Client: The target is a thioredoxin from an unclassified Nitrospirota bacterium: MKFFEILKKNAGANGKSNEITIINVDDHTFRTEVVQSDLPVLAYLWAEWCPSCIRQSKVIDEIAGTVSQKMRIVKINVDQSRQIVQLYSIRSIPTILLIRNGLELKRMVGCKSKRAIIKIVKQSLPVINFSATPALEDQLP

My starting antibody Fv, numbered sequentially along each chain: VH: EVQLQQSGAELVKPGASVKLSCTASGFTITDYAMHWVKQRPEKGLEWIGRIYTRVGNIKYDPKFQDKATITADTSSNTAYLQLSSLTSEDTAVYYCAGGEHFQLDYWGQGTTLTVSS VL: DIQMTQSPASLSASVGETVTITCRASGNIDDKLAWYQQKQGKSPQLLVYNVDKLADGVPSRFSGSGSGTQYSLKINSLQPEDFGSYYCQHGGIYTLTFGGGTKLEIK

A model of the two together, with the target as the first chain:
């Protein structure tokens, strides 16, 4: 039950793929979920009052549906994350950080396309692979 | 034709409170952030804070955290600024403005507040 | 957190001249910088947002530019209606901050 329920929950919107679970992170969970992560982390900074962040969130969800299990994806709401915002000197949203061992490798400010994000991730971390086919459309017969 | 109509001038005594209003027409305040800005005669513009009524998110400049209370009534399309424990330093023109969080696209005509004995 | 230092505080110019007003941020900002015009006795009006985007109805003789900590508003070929006060403004994630203003007067 536990393992099957986790897989169904993670794949519920996108079919049967082994999708990466997107984790919401704030100042209280940042050390555990990001700094102490064994995997590189794609961190997405956003807020509910940010319309362009809504568009960017859909792109992040698509990437989670295609990326290999060698990367974590987190969403960081700036209204609960003032310490994280200060730590990385975040000045605007949406912003995407690529983080390894707590250290920023790349920063993407403003809305970015799926292709632009994937390109930067592959350039920094060549071991990370992405599905060649759109996960949702190919998973629907 | 967006318009922000503010309440009339106020003359109040030190120590009192006042509640200023800003009624929008030509748009619904749930579609925008509603901001308040202070301008004293010899000072520039000072951002007080804003409310994003769709989700109930309110932000204040730290200098106004204990002075100002921003509220809204979506049924009357009206934002409010309450100022407490008034002093002569609160004498100013107060503007409401509507816009995104990051900039102020539409402005009201201003309300003059005079705090005097 | 971010302070905006605007210069000059006042400026005299003639109709037809080109003027530049500058705004310095106390730290790097991305693209959330706006400019406002306030004519005597009137409310401020948005001129420029996102550094270099003109608000609707703003004449093309106005232009914004800059990056990092240095930003400018340029007014080409001043018209009589351009005299008044100008403010820059940074939009932070948590707070908004205005510059101190520049009063543009007719010479």
């Amino acid at each position: 039950m536990k393992f099957f329920e986790i897989l169904k929950k993670n794949a519920g919107a996108n079919g049967k793929s082994n999708e990466i679970t997107i984790i919401n992170v704030d100042d209280h969970t940042f050390r555990t979920e990001v700094v102490q992560s064994d995997l590189p982390v794609l961190a997405y900074l956003w807020a509910e009052w940010c319309p362009s962040c809504i568009r960017q969130s859909k792109v992040i969800d698509e990437i989670a549906g295609t990326v290999s299990q060698k990367m974590r994806i987190v969403k960081i709401n700036v209204d609960q994350s003032r310490q994280i915002v200060q730590l990385y000197s975040i000045r605007s949203i949406p912003t995407i950080l690529l983080i390894r061992n707590g250290l920023e490798l790349k920063r993407m400010v403003g809305c970015k396309s799926k292709r632009a994000i994937i390109k930067i991730v592959k350039q920094s971390l060549p071991v990370i692979n992405f599905s060649a086919t759109p996960a949702l459309e190919d998973q629907l017969p | 034709e967006v318009q922000l109509q503010q309440s009339g001038a106020e003359l109040v005594k030190p120590g009192a409170s006042v509640k200023l209003s800003c009624t929008a027409s030509g748009f619904t305040i749930t579609d925008y952030a509603m901001h308040w800005v202070k301008q004293r005669p010899e000072k520039g513009l000072e951002w007080i804070g804003r409310i994003y009524t769709r989700v109930g998110n309110i932000k204040y400049d730290p200098k106004f955290q204990d002075k100002a209370t921003i509220t809204a009534d979506t049924s009357s399309n009206t934002a409010y600024l309450q100022l407490s424990s008034l002093t002569s330093e609160d004498t100013a023109v107060y503007y409401c403005a509507g816009g995104e969080h990051f900039q102020l696209d539409y402005w009201g005509q201003g309300t003059t507040l005079t705090v005097s004995s | 957190d971010i302070q905006m230092t605007q210069s000059p505080a006042s400026l005299s110019a003639s109709v037809g001249e080109t003027v530049t007003i500058t705004c310095r941020a106390s730290g790097n900002i991305d693209d959330k910088l706006a400019w406002y015009q306030q004519k005597q006795g009137k409310s401020p009006q948005l001129l420029v947002y996102n550094v270099d985007k003109l608000a609707d109805g703003v004449p093309s003789r106005f232009s914004g530019s800059g990056s990092g900590t240095q930003y400018s508003l340029k007014i080409n070929s001043l018209q009589p209606e351009d005299f008044g006060s100008y403010y820059c403004q940074h939009g932070g994630i948590y707070t908004l901050t205005f510059g101190g203003g520049t009063k543009l007067e007719i010479k």

Consultant: Every structure and outcome here is a computed prediction, with no experiment behind it.

Client: What does H:Y52E with L:Y94F do?

Consultant: It is expected to reduce affinity sharply. In the starting design, H:Y52 in CDR-H2 rests against target W49, while L:Y94 in CDR-L3 contacts target V78, R82 and V85 and hydrogen-bonds to the V78 backbone. The mutant cannot be placed reliably. Glutamate seems a poor partner for tryptophan, but either mutation could be responsible.

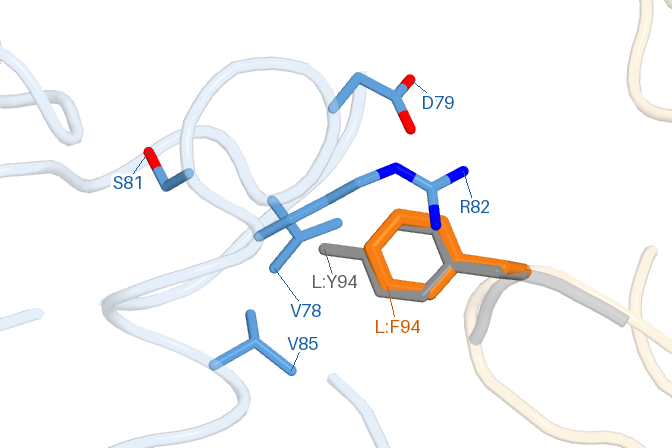
L:Y94F is overlaid on the earlier pose near target V78, R82 and V85, with the old side chain gray, the new one orange and target residues blue. Only one of the repeated predictions is pictured each time, with dashes for its possible hydrogen bonds; only those that persist from model to model count as bonds in the text.

Client: And L:Y94L alone?

Consultant: Affinity is expected to fall steeply, and no dependable pose emerges. Leucine is hydrophobic, but I infer that it cannot replace a flat ring against the target's V78 and helical R82 and V85.

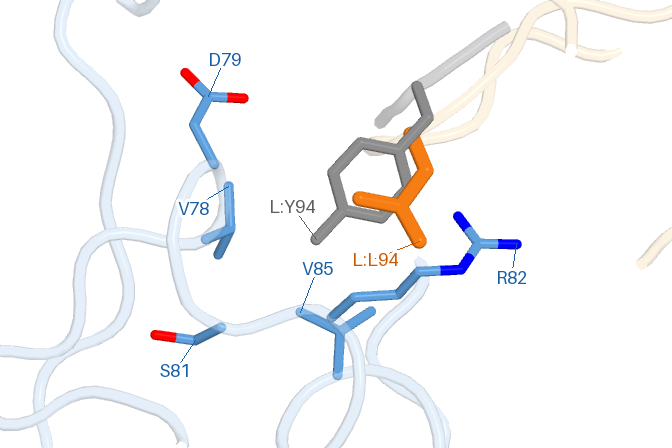
L:Y94L is shown with target V78, R82 and V85.

Client: What about L:I93E with L:Y94W?

Consultant: The pair is expected to reduce affinity greatly. L:I93 sits among the target's loop residues W49, V78, I90, R91 and S92, where burying a charge would probably be costly. Tryptophan may also be too bulky next door. With the mutant's placement uncertain, I cannot separate these effects.

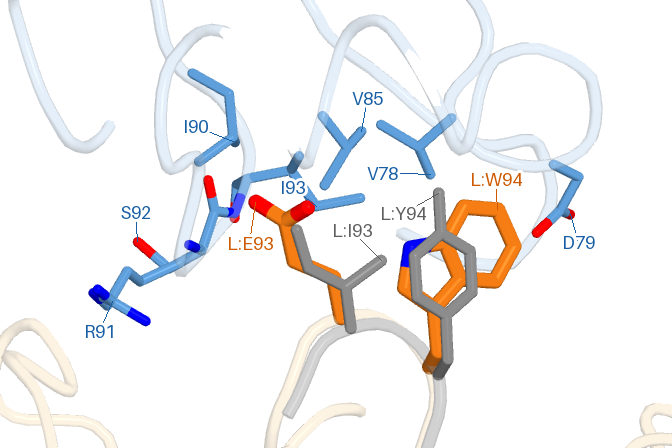
L:I93E and L:Y94W are overlaid on the earlier pose near target V78, V85 and I90 to I93.

Client: How does H:F102M in CDR-H3 fare?

Consultant: It is expected to reduce affinity. The phenylalanine lies against target W49, whereas methionine finds no lasting contact, and H:K59 and H:H101 lose W49 too. A rigid ring here may help seat the surrounding loops.

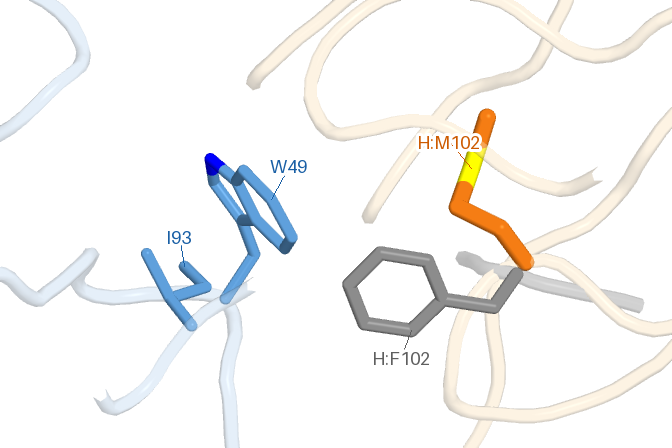
H:F102M is shown with target W49 and I93.

Client: Suppose I combine H:N57D with L:Y94F.

Consultant: That is expected to enhance affinity, making this mutant the incumbent. In CDR-H2, H:D57 trades asparagine's hydrogen bond to target D79 for contact with W49, despite putting two negative charges close together. L:F94 keeps V78, R82 and V85 without the backbone hydrogen bond, and L:D30 gains contact with target R91. Neither mutation earns the credit alone, but the tyrosine hydroxyl looks dispensable.

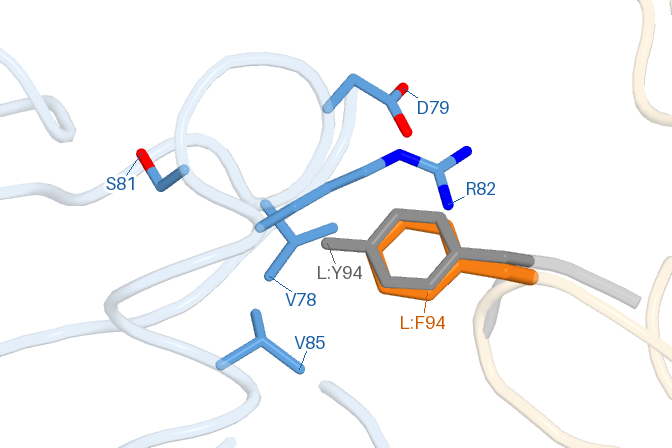
L:Y94F is shown with target V78, R82 and V85.

Client: From there, what about H:E100A with L:D30E?

Consultant: A large loss of affinity is expected. H:E100 only grazes target P51, while L:D30 in CDR-L1 contacts target R91, S92 and the strand residue V109, hydrogen-bonding to S92. The longer glutamate might disturb that fit, though the mutant has no trustworthy pose and the alanine could also matter.

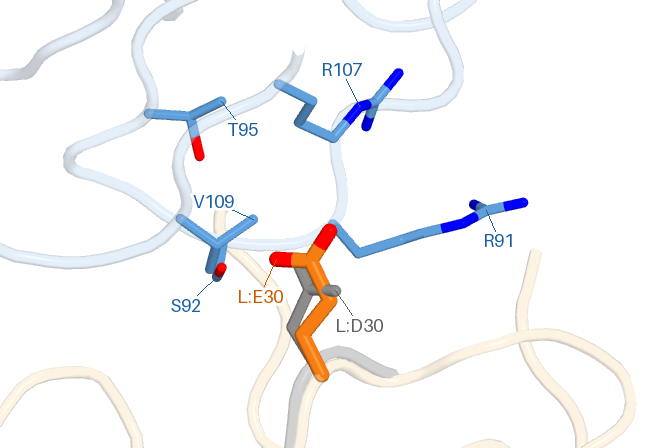
L:D30E is overlaid on the earlier pose near target R91, S92 and V109.

Client: And H:D57H with L:F94Y?

Consultant: Together they are expected to reduce affinity substantially. Histidine keeps W49 and hydrogen-bonds to target D79, tyrosine regains the V78 backbone, and L:N28 bonds to R91. However, H:K59 loses W49 and L:D30 loses its hydrogen bond to S92. Those losses may outweigh the gains, but the contacts do not clearly explain so large a drop.

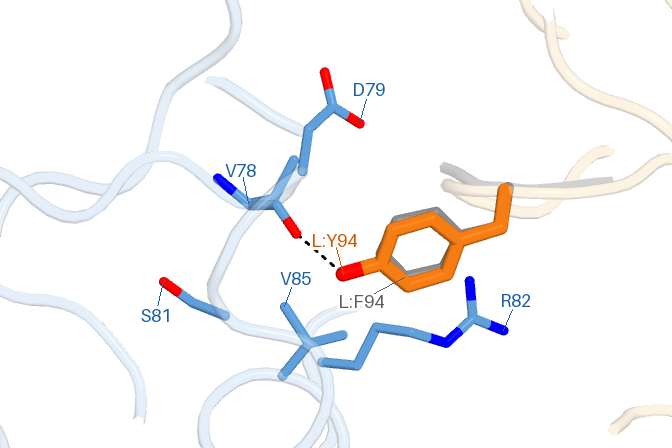
L:F94Y is shown with target V78, R82 and V85.

Client: What happens with H:Y52N and H:K59L?

Consultant: Affinity is expected to drop heavily. Both original CDR-H2 residues lean on target W49, and H:K59 forms a salt bridge with D79. Leucine cannot make that bridge, and asparagine offers little nonpolar surface. Either might explain why the mutant lacks a reliable pose.

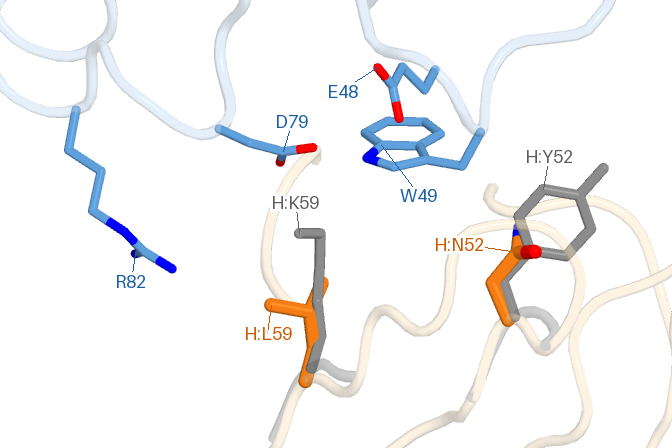
H:K59L and H:Y52N are shown with target E48, W49, D79 and R82.

Client: What about H:F102Y?

Consultant: This mutation is expected to enhance affinity, and it joins the incumbent. The residue exchanges its W49 contact for target S92 and hydrogen-bonds to the backbone of target I93. L:D30 also gains a bond to the S92 backbone. The added hydroxyl plausibly anchors the ring to this loop.

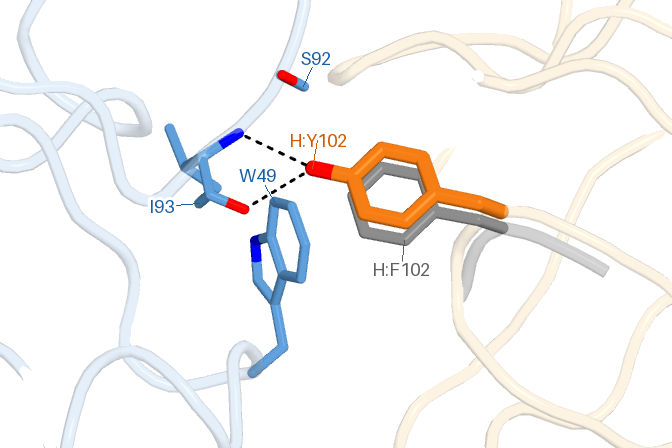
H:F102Y is shown with target W49, S92 and I93.

Client: Next, H:Y52V with L:N28R?

Consultant: Enhanced affinity is expected, so both carry forward. Valine still touches target W49, suggesting that a small hydrophobic group suffices where the glutamate and asparagine mutants fared badly. In CDR-L1, L:R28 retains the backbone hydrogen bond to target R91. H:K59 is no longer close to the positive R82, which may ease repulsion, but I cannot assign the gain to either mutation.

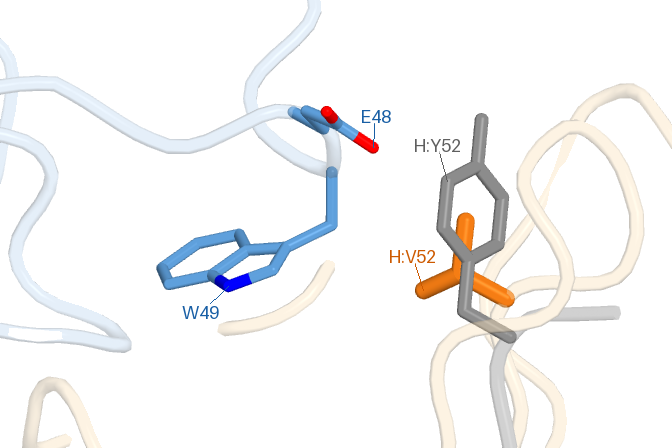
H:Y52V is shown with target E48 and W49.

Client: How about L:G92V with L:F94M?

Consultant: They are expected to reduce affinity considerably. Valine presses on target R91, which glycine only brushes, and L:I93 gains a backbone hydrogen bond to R91 and contact with target I93. But methionine gives up V78 and V85 and scarcely reaches R82, while H:V55 loses target E48. As with leucine, the missing ring is a plausible cause, though valine may contribute.

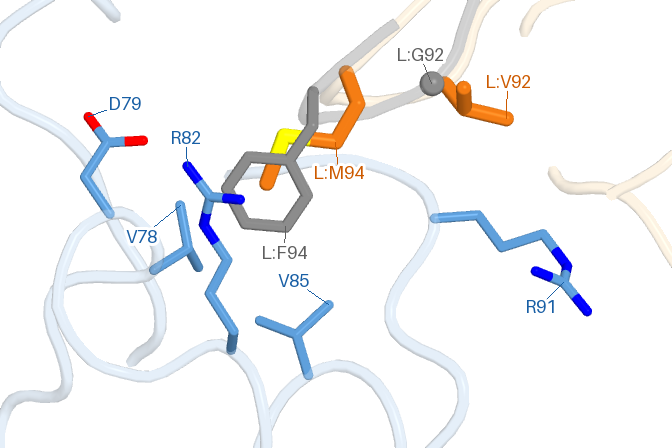
L:F94M and L:G92V are shown with target V78, R82, V85 and R91.

Client: And H:K59E with L:G91L?

Consultant: Much lower affinity is expected. Glutamate forms a salt bridge with target R82 but abandons D79 and W49. Leucine, like the glycine, hardly meets target R91. L:I93 gains target I93, yet H:V55 loses E48 and L:D30 loosens its hold on S92. The new bridge seems poor compensation, although leucine could also be distorting CDR-L3.

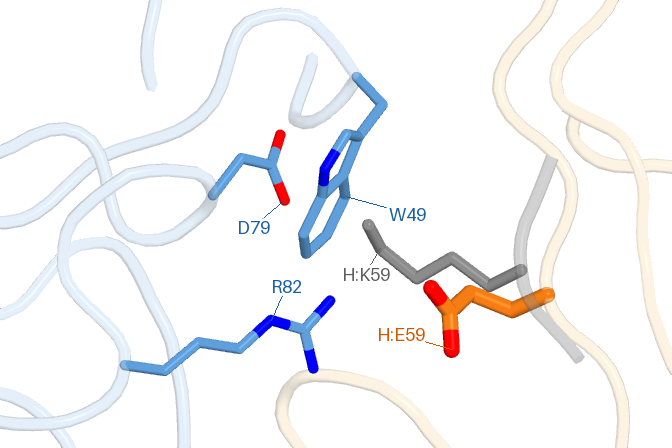
H:K59E is shown with target W49, D79 and R82.

Client: What do H:H101F and L:G92S do?

Consultant: These are expected to reduce affinity by a wide margin. Phenylalanine extends the histidine's W49 contact to target C50 and P51, serine meets R91, and L:I93 again gains target R91's backbone and I93. Meanwhile H:V55 loses E48, H:K59 loses W49 and L:D30 no longer nestles against S92. The local gains may come with a less favorable overall fit.

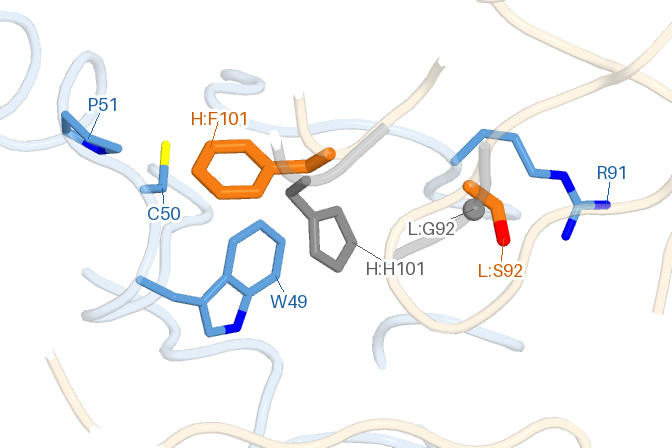
H:H101F and L:G92S are shown with target W49, C50, P51 and R91.

Client: And H:V55K with H:H101W?

Consultant: Affinity is expected to decline sharply. In CDR-H2, lysine keeps target E48 but loses valine's W49 contact. Tryptophan touches W49 and target I93, as L:I93 now does, and L:K32 hydrogen-bonds to S92. However, H:Y102 loses both S92 and its bond to the I93 backbone, and L:I2 leaves R91. The larger ring may displace its neighbor, though the lysine's share is unknown.

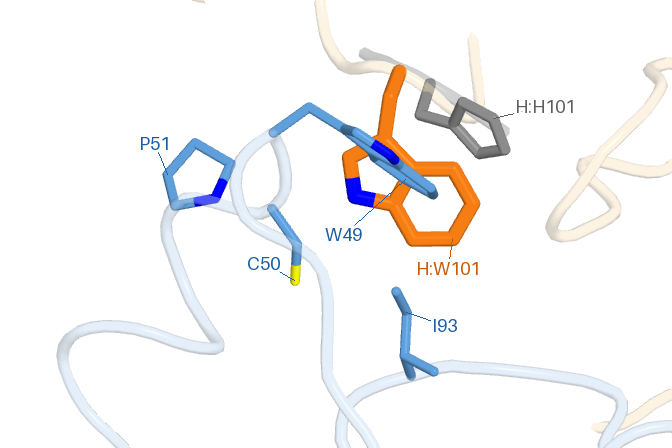
H:H101W is shown with target W49, C50, P51 and I93.

Client: Which design comes out best?

Consultant: The incumbent, carrying H:Y52V, H:N57D, H:F102Y, L:N28R and L:Y94F. It is expected to enhance affinity greatly over the start, and its interface is predicted with confidence.

Its sequence is: VH: EVQLQQSGAELVKPGASVKLSCTASGFTITDYAMHWVKQRPEKGLEWIGRIVTRVGDIKYDPKFQDKATITADTSSNTAYLQLSSLTSEDTAVYYCAGGEHYQLDYWGQGTTLTVSS VL: DIQMTQSPASLSASVGETVTITCRASGRIDDKLAWYQQKQGKSPQLLVYNVDKLADGVPSRFSGSGSGTQYSLKINSLQPEDFGSYYCQHGGIFTLTFGGGTKLEIK

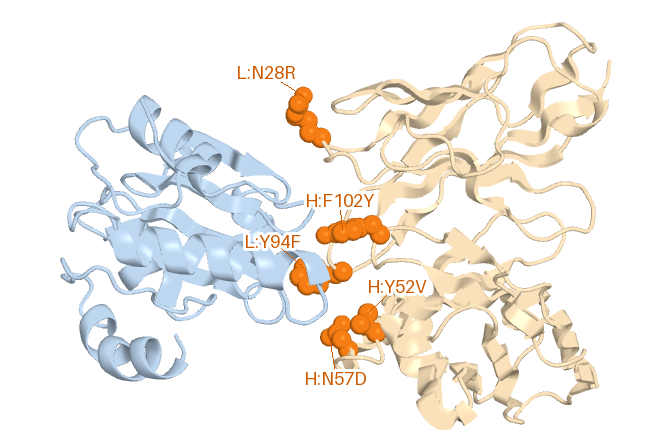
The final complex shows the target in pale blue, the binder in pale orange and side chains differing from the start as orange spheres.

Client: So what does this target want from a binder?

Consultant: The predictions favor surrounding target W49 with modestly sized side chains: H:V52, H:V55, H:D57 and H:H101, plus H:K59, which also pairs with D79. They favor hydrophobic L:I93 between W49, V78 and I90, and a phenyl ring at L:94 against V78, R82 and V85. Along the target's R91 to I93 loop, they favor hydrogen bonds from H:Y102, L:D30 and the backbone at L:28.

The clearest things to avoid are leucine at L:94 and methionine at H:102. Paired mutations also argue, less directly, against acid at H:52 or L:93, replacing H:K59, lengthening L:D30, enlarging H:H101 or filling in the glycines at L:91 and L:92. Extra contacts repeatedly accompany lower predicted affinity when established ones are lost.